# A helical minibinder on a cyclophilin-like domain

This site on a bacterial cyclophilin-like domain-containing protein posed a problem of mixed chemistry. Its strands and loops presented aromatic rings interspersed with charged and polar side chains, so a binder had to cover the rings without leaving the polar groups cut off from both water and partners. The starting binder was an 86-residue protein with two helices. All structures and changes in binding described here came from computer prediction, with nothing measured at the bench.

Target sequence: MLVLHTMNLIHRPIWMLGSGLFIVSYLGFAGIAWAGSESVQAQNESTQGNIEIVLNVEGQDIVVALEDSATTRDFLSQLPLTLTFEDHNGTEKISYLPRRLSTEGAPDGYDPQVGTFAYYAPWGNLALYYKDFVYSRSLINLGSITSGLEVLSQSPTFTVTITLAD

Starting binder, the first working design: SELEEAIERLRLQFPFYRQRNEEIVEYYRQQFEEAYENRDSDDYEDDIAELRAQFRQAMRIARRMFLRQYRQTLREIRRLYREQQQ

Backbone model:
Amino acid sequence: MLVLHTMNLIHRPIWMLGSGLFIVSYLGFAGIAWAGSESVQAQNESTQGNIEIVLNVEGQDIVVALEDSATTRDFLSQLPLTLTFEDHNGTEKISYLPRRLSTEGAPDGYDPQVGTFAYYAPWGNLALYYKDFVYSRSLINLGSITSGLEVLSQSPTFTVTITLAD
Amino acid sequence: SELEEAIERLRLQFPFYRQRNEEIVEYYRQQFEEAYENRDSDDYEDDIAELRAQFRQAMRIARRMFLRQYRQTLREIRRLYREQQQ
């Protein structure tokens, strides 16, 4: 009755039940098959980034050290940003970007840790983790919180201004 | 083209939604397993009830985000199609 009841909902994909997804031709592209994900690469190696950003929440600063990647460079090109974050899963705060980021060179996925700053490519959202979660395909590490982690837990939602650090 | 890219994004919405749901299920499977290790505690029934409520909420949020993304992409496709015809 626990997880099994909700798993019935999960095992009935909208494509199989939705008449709009009776466009079975999408399933005919066998390339969508859930072949076991490519090997989980050594995704947990963090590279100390030289570039820092500041997320200001009503005068409180969260500082993030960015990785250097095509994805983070694309993100930086959009700054400054003002975004509203909301809680998800009780593990992360998320916000949608106005424009999707490049995924060039990104690994298949990432296993987020406390303090991870990431981008979930399929839905185009930023994520700030304040608890561990599980390995997530198409999650791209952007960097790590170096100070101000506690600010994430003060409110279920908050508005942030994101700028480059001086 | 932008239209072709948007159509491909729409096509991939459900596979990504299924994958995301599997990850959420795996997270809560781990949380339920940890709670079960302490099933003899006086708190067990309350802990399980809380986890069940959290799991239901997580699944509702994921579904809402999927639908939002789907609708936004469909709106973008309609816009691009109209621009292509003009």

## The first helix and its surroundings

The first design had phenylalanine in place of Pro15, a residue of the binder's first helix with no consistent target contact. Predicted affinity decreased sharply, and the binder could no longer be placed reliably. Proline restricts the backbone, so it may have shaped the helix next to binder Phe16 and Tyr17, which lay against target Pro122 and Trp123.

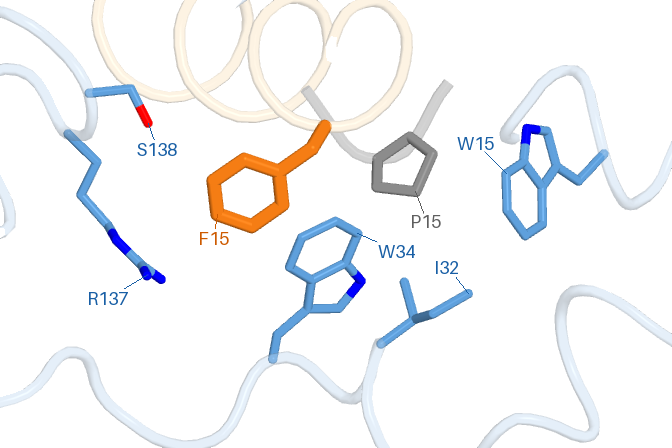
Phenylalanine (new, orange) in place of Pro15 (old, gray), overlaid on the earlier pose, with target residues including Trp15, Trp34 and Arg137 in blue. Dashes in these pictures mark polar contacts in a single prediction; some don't hold up in repeat predictions, and the text doesn't count them.

Next came glutamate in place of binder Arg11, which also lacked a regular partner on the target. Predicted affinity was essentially unchanged. The binder shifted, but the glutamate found no partner either, suggesting that charge mattered little here.

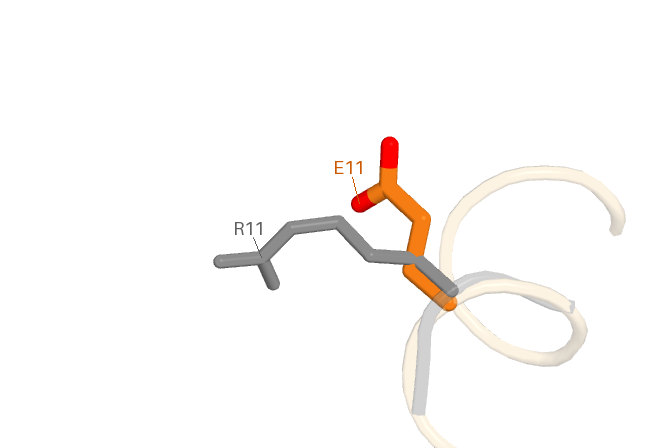
Glutamate in place of Arg11, with the old binder overlaid on the new pose and no target residue close enough to show.

Alanine was then put in place of Pro15, the same noncontacting proline. The result was a large predicted loss, with no dependable binding geometry. Since a small, helix-friendly residue and a bulky one both fared badly, the likelier cause was removal of proline's backbone constraint.

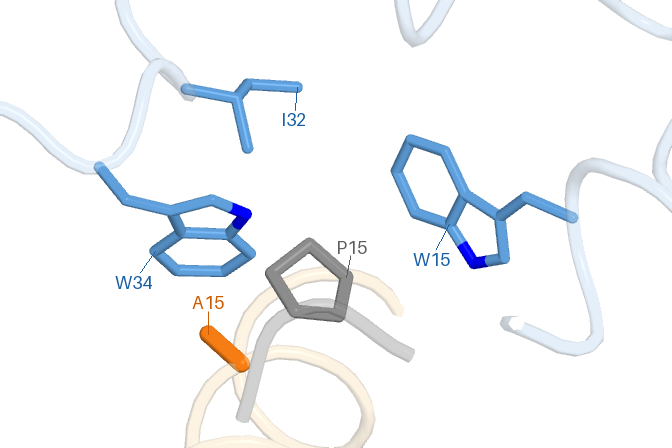
Alanine in place of Pro15, overlaid on the earlier pose near target Trp15, Ile32 and Trp34.

One design combined glutamine in place of Phe14, leucine in place of Tyr27 and tryptophan in place of Gln69. Phe14 had no lasting contact, Tyr27 rested on target Thr91, Phe133 and Val134, and Gln69, on the second helix, met target Trp123. Predicted affinity fell steeply. No trustworthy pose remained to inspect, and although disturbing contacts on both helices was a plausible cause, no single mutation could be blamed.

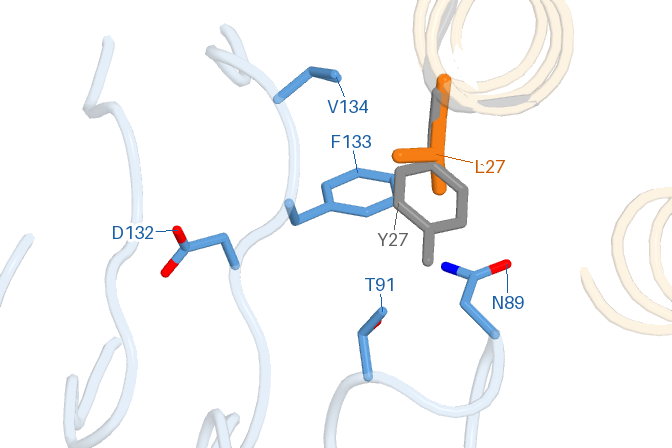
Leucine in place of Tyr27, overlaid on the earlier pose beside target Thr91, Phe133 and Val134.

Arginine went in place of Val25, a first-helix residue that did not engage the target. This brought a predicted gain, and the variant became the working design. The binder adopted a different pose, yet Arg25 made no steady contact itself, so its contacts did not explain the improvement.

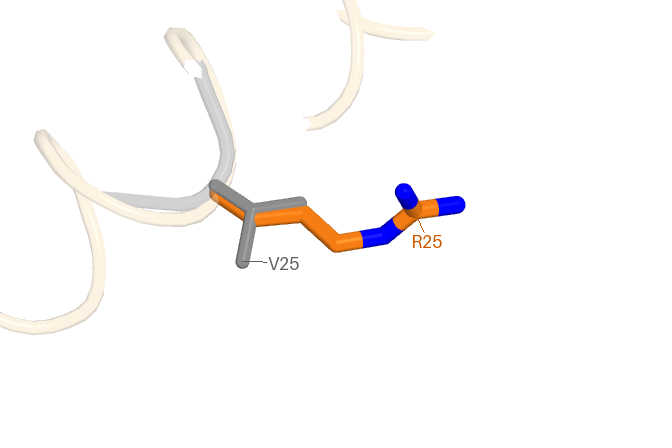
Arginine in place of Val25, with the old binder overlaid on the new pose and no target residue near enough to draw.

## The periphery and the patch around target Trp123

On the second helix, phenylalanine was tried in place of Tyr44, which had no persistent target contact. Predicted affinity stayed about level. Despite some movement of the binder, the new ring also remained unengaged, and the hydroxyl appeared dispensable.

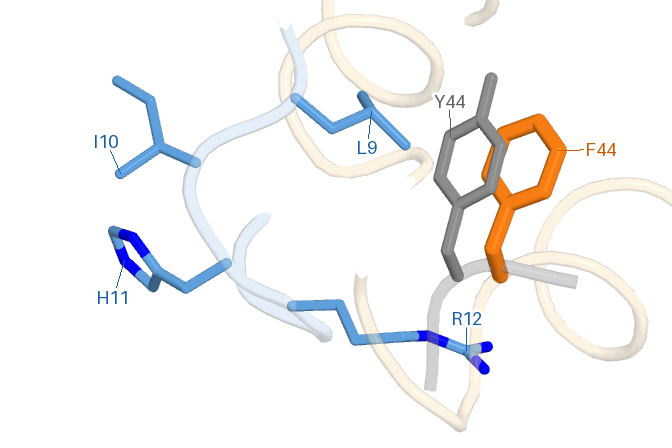
Phenylalanine in place of Tyr44, near target Leu9, Ile10, His11 and Arg12.

Leucine in place of Glu37 altered a first-helix position that likewise had no target partner. There was neither a clear predicted gain nor a loss. The pose adjusted, but leucine found no stable contact, presumably leaving its hydrophobic surface unused.

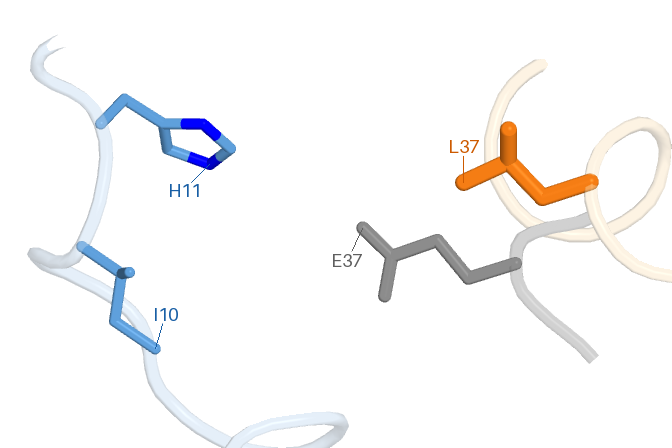
Leucine in place of Glu37, near target Ile10 and His11.

Another design carried lysine in place of Arg29, tyrosine in place of Glu34 and asparagine in place of Gln69. Of these, only Gln69 had engaged the target: in the working design it lay on Trp123 and hydrogen-bonded to that residue's backbone and to Arg100. Predicted affinity hardly moved. In a shifted pose, Asn69 kept only the Arg100 bond, while Tyr34 grazed target Leu21. Either the shorter amide sufficed or the other mutations compensated.

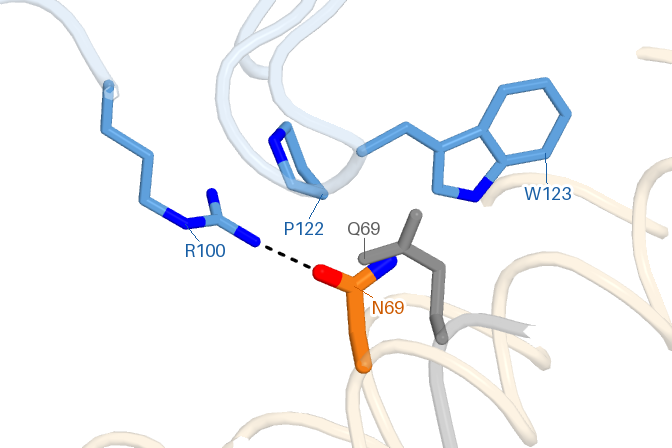
Asparagine in place of Gln69, with target Arg100, Pro122 and Trp123.

Isoleucine in place of Gln69, the same partner of Arg100 and Trp123, came with tryptophan in place of Phe32 and glycine in place of Ala35, neither previously in steady contact. Again, predicted binding was about the same. The binder shifted, and Ile69 stayed on Trp123 without the hydrogen bonds. Binder Trp32 leaned on target Trp15, which Gly35 just brushed, and binder Glu23 reached target Val134. Added packing may have offset the lost polar contacts.

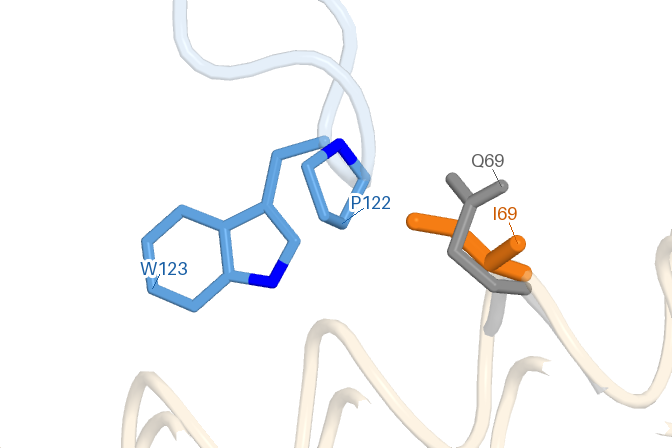
Isoleucine in place of Gln69 beside target Pro122 and Trp123, with the old binder overlaid on the new pose.

Tyrosine in place of the binder's noncontacting Phe32 was tested alone, and predicted affinity held steady. A shift again brought Glu23 against target Val134, but the tyrosine acquired no partner, so its hydroxyl apparently offered little. The working design still carried Arg25 as its only mutation.

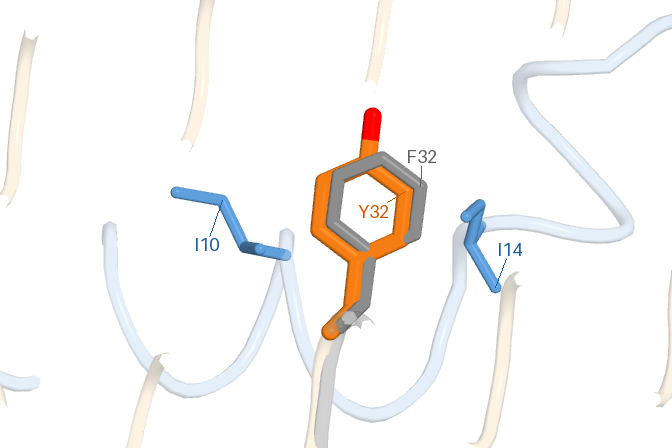
Tyrosine in place of Phe32 near target Ile10 and Ile14, with the old binder overlaid on the new pose.

## The second helix along target His88, Tyr96 and Trp123

Threonine was put in place of binder Ile61, which sat against target His88. The change was roughly neutral for predicted affinity and was not kept. Threonine preserved that contact as the pose shifted, and binder Glu23, Ala58 and Met65 gained packing against target Val134, Asn89 and Ile94, respectively. However, binder Ala62 left Trp123 and Gln69 lost its bond to that residue's backbone, so the changes may have cancelled.

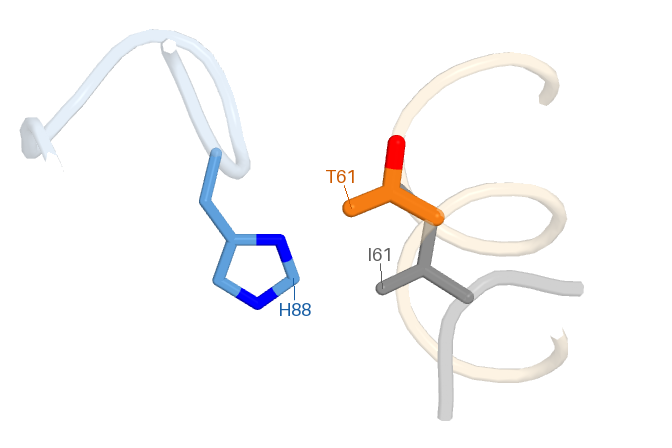
Threonine in place of Ile61, beside target His88.

Threonine in place of Ile61 then returned alongside phenylalanine in place of Tyr28 and histidine in place of Phe66. Ile61 lay on His88, Tyr28 only skimmed target Asn89, and Phe66 had no regular contact. Predicted affinity increased, and all three mutations entered the working design.

In the adjusted pose, Phe28 settled against Asn89, Thr61 stayed on His88 and His66 lightly touched Trp123. Binder Glu23 and Ala58 gained contact with Val134 and Asn89, and binder Gln72 hydrogen-bonded to target Tyr96. Because threonine alone had been neutral, the gain probably required one or both of its companions, perhaps by seating the helices more closely.

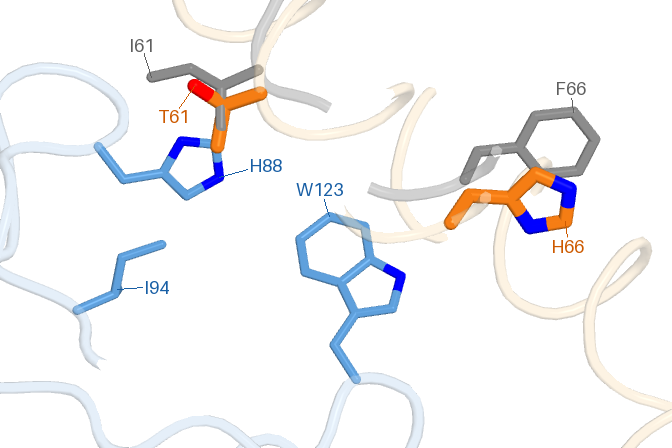
Threonine in place of Ile61 and histidine in place of Phe66, with target His88, Ile94 and Trp123.

The following design had leucine in place of Met65, which now nestled against target Trp123 and Asn125. A predicted loss resulted. Leucine touched Tyr96 and Trp123 but not Asn125, and the bond from Gln72 to Tyr96 disappeared. Flexible, unbranched methionine probably fitted this space better than a branched side chain.

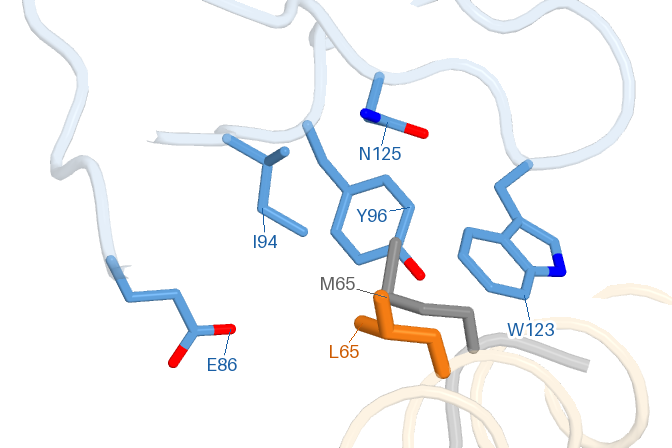
Leucine in place of Met65, among target residues including Tyr96, Trp123 and Asn125.

Aspartate was introduced in place of Gln69, which by now hydrogen-bonded to target Tyr96 while resting on Trp123. Predicted affinity decreased. The binder moved, and Asp69 traded both contacts for a salt bridge with target Arg100. Uncharged asparagine and isoleucine had been tolerated in earlier combinations, so the cost may have come from putting a strongly hydrated carboxylate beside an aromatic patch.

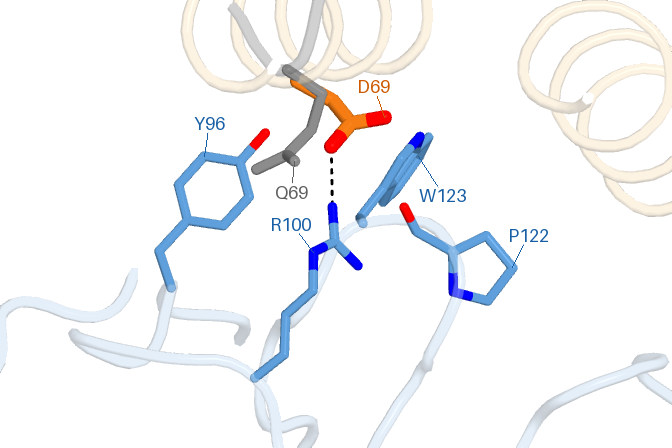
Aspartate in place of Gln69 near target Tyr96, Arg100 and Trp123, with the old binder overlaid on the new pose.

Leucine in place of Met65 was also combined with leucine in place of Met59 and glycine in place of Ala62. Met59 had no stable target contact, Ala62 lay on Trp123, and Met65 spanned Trp123 and Asn125. The predicted loss was large. Leu59 remained unengaged, Gly62 scarcely reached Trp123, and Leu65 again met Tyr96 and Trp123. Binder Arg68 and Gln72 lost their respective packing and hydrogen bond with Tyr96, and Phe28 left Asn89. Glycine, which removes a methyl group and destabilizes helices, may explain why this fared worse than Leu65 alone, although it was not separated from Leu59.

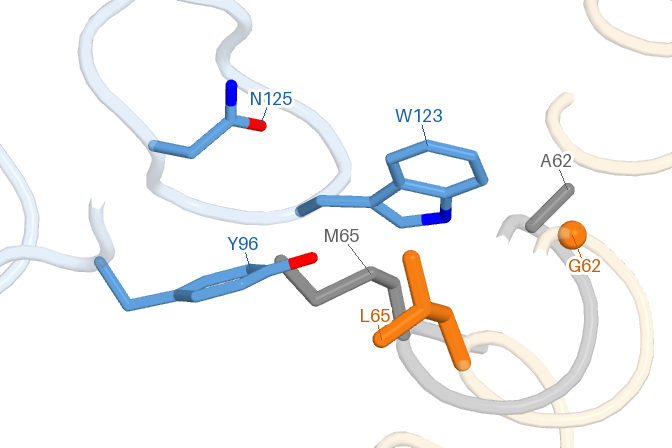
Leucine in place of Met65 and glycine in place of Ala62, with target Tyr96, Trp123 and Asn125.

A further design put glutamine in place of Ala58, arginine in place of Gln69 and methionine in place of Gln72. Ala58 had touched target Asn89, and both glutamines had hydrogen-bonded to Tyr96, with Gln69 also lying on Trp123. Predicted affinity dropped greatly, and no reliable pose emerged. Crowding at Asn89 and removal of the glutamine bonds were possible causes that could not be distinguished.

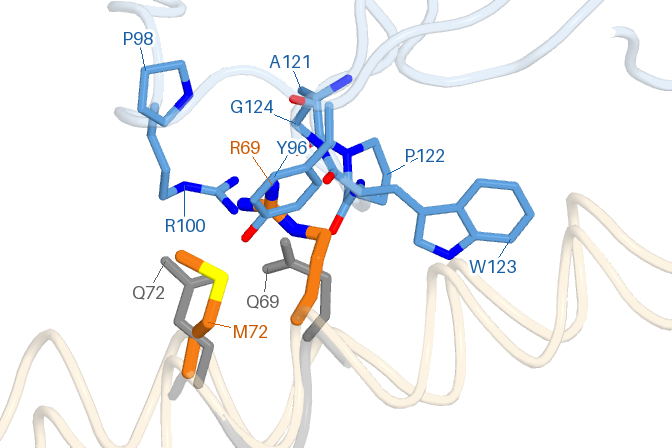
Arginine in place of Gln69 and methionine in place of Gln72, overlaid on the earlier pose near target Tyr96, Arg100 and Trp123.

## The target loop from Phe133 to Arg137

Arginine in place of Glu23 came with aspartate in place of Asn38 and isoleucine in place of Thr61. Glu23 had lain along target Val134 and Ser136 and hydrogen-bonded to the Arg137 backbone, Asn38 had no regular partner, and Thr61 touched His88. Together they gave a large predicted loss.

In the shifted pose, Arg23 retained only Val134, Ile61 stayed on His88, and Asp38 met target His11 and formed a salt bridge with target Arg12. Binder Arg20 switched its hydrogen bond from Ser136 to His88, and binder Glu26 reached Val134. The weakened hold on the loop plausibly outweighed the new contacts, though the mutations were not separated.

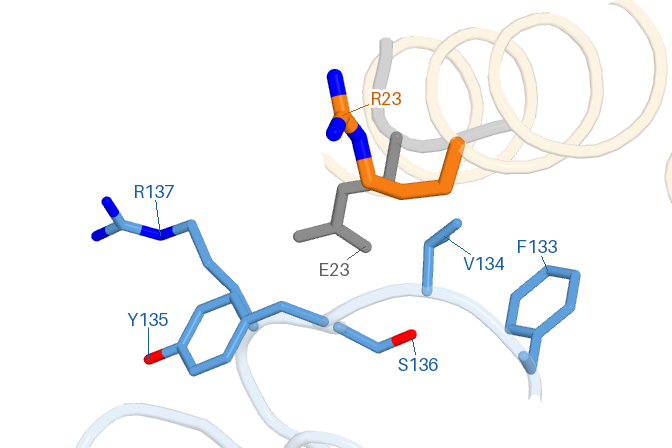
Arginine in place of Glu23, along the target loop from Phe133 to Arg137.

Tryptophan in place of Phe16, leucine in place of Tyr27 and serine in place of Thr61 were tested together. Phe16 had covered target Pro122, Tyr27 had met Thr91 and Phe133, and Thr61 had lain on His88. Predicted affinity decreased markedly. Trp16 still covered Pro122, Leu27 kept tyrosine's partners and added Val134, and Ser61 hydrogen-bonded to His88. As the pose moved, binder Arg20 and Glu23 reached Phe133 and Met65 reached Ile94, while Phe28 lost Asn89. These contacts did not readily explain the loss. Both designs containing Leu27 fared badly, which cast suspicion on it without isolating it.

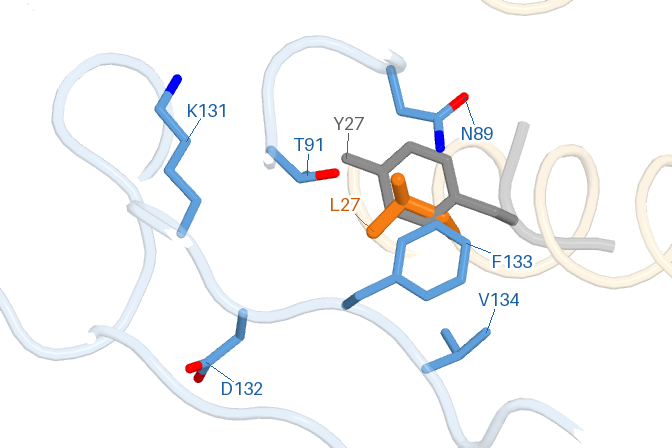
Leucine in place of Tyr27, with target residues including Thr91, Phe133 and Val134.

## The interface as a whole

The best design carried arginine in place of Val25, phenylalanine in place of Tyr28, threonine in place of Ile61 and histidine in place of Phe66. It showed a large predicted gain over the start, with a confidently modelled interface.

Final sequence: SELEEAIERLRLQFPFYRQRNEEIREYFRQQFEEAYENRDSDDYEDDIAELRAQFRQAMRTARRMHLRQYRQTLREIRRLYREQQQ

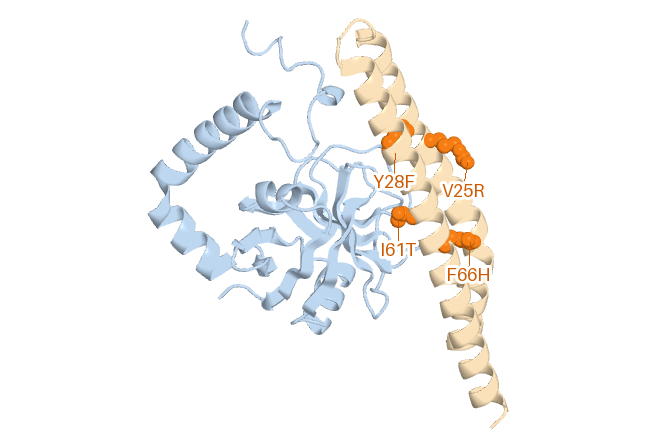
The final complex, with the target pale blue, the binder pale orange and side chains that differ from the start as orange spheres.

On the first helix, the predictions favored a binder with aromatic Phe16, Tyr27 and Phe28 against target Pro122, Phe133 and Asn89, respectively. Polar residues lay between them: binder Glu23 bonded to the Arg137 backbone, and Arg20, never mutated, paired with target Glu92 while lying on Tyr120 and Trp123.

On the second helix, they favored small Ala58 and Ala62 against target Asn89 and Trp123, threonine at His88 as part of a combination, flexible Met65 across Trp123 and Asn125, and neutral Gln69 and Gln72 bonding to Tyr96. Binder Arg64 and Arg68, also untested, met target Glu86 and Tyr96. Away from direct contact, proline at binder position 15 and arginine at 25 were preferred.

The clearest things to avoid were replacing Pro15, leucine at 65 and aspartate at 69. Leucine at 27, glycine at 62 and arginine at 23 or 69 were suspect only from combined mutations. Overall, the predictions favored preserving the fit around the target's aromatic rings and its loop backbone over adding new salt bridges.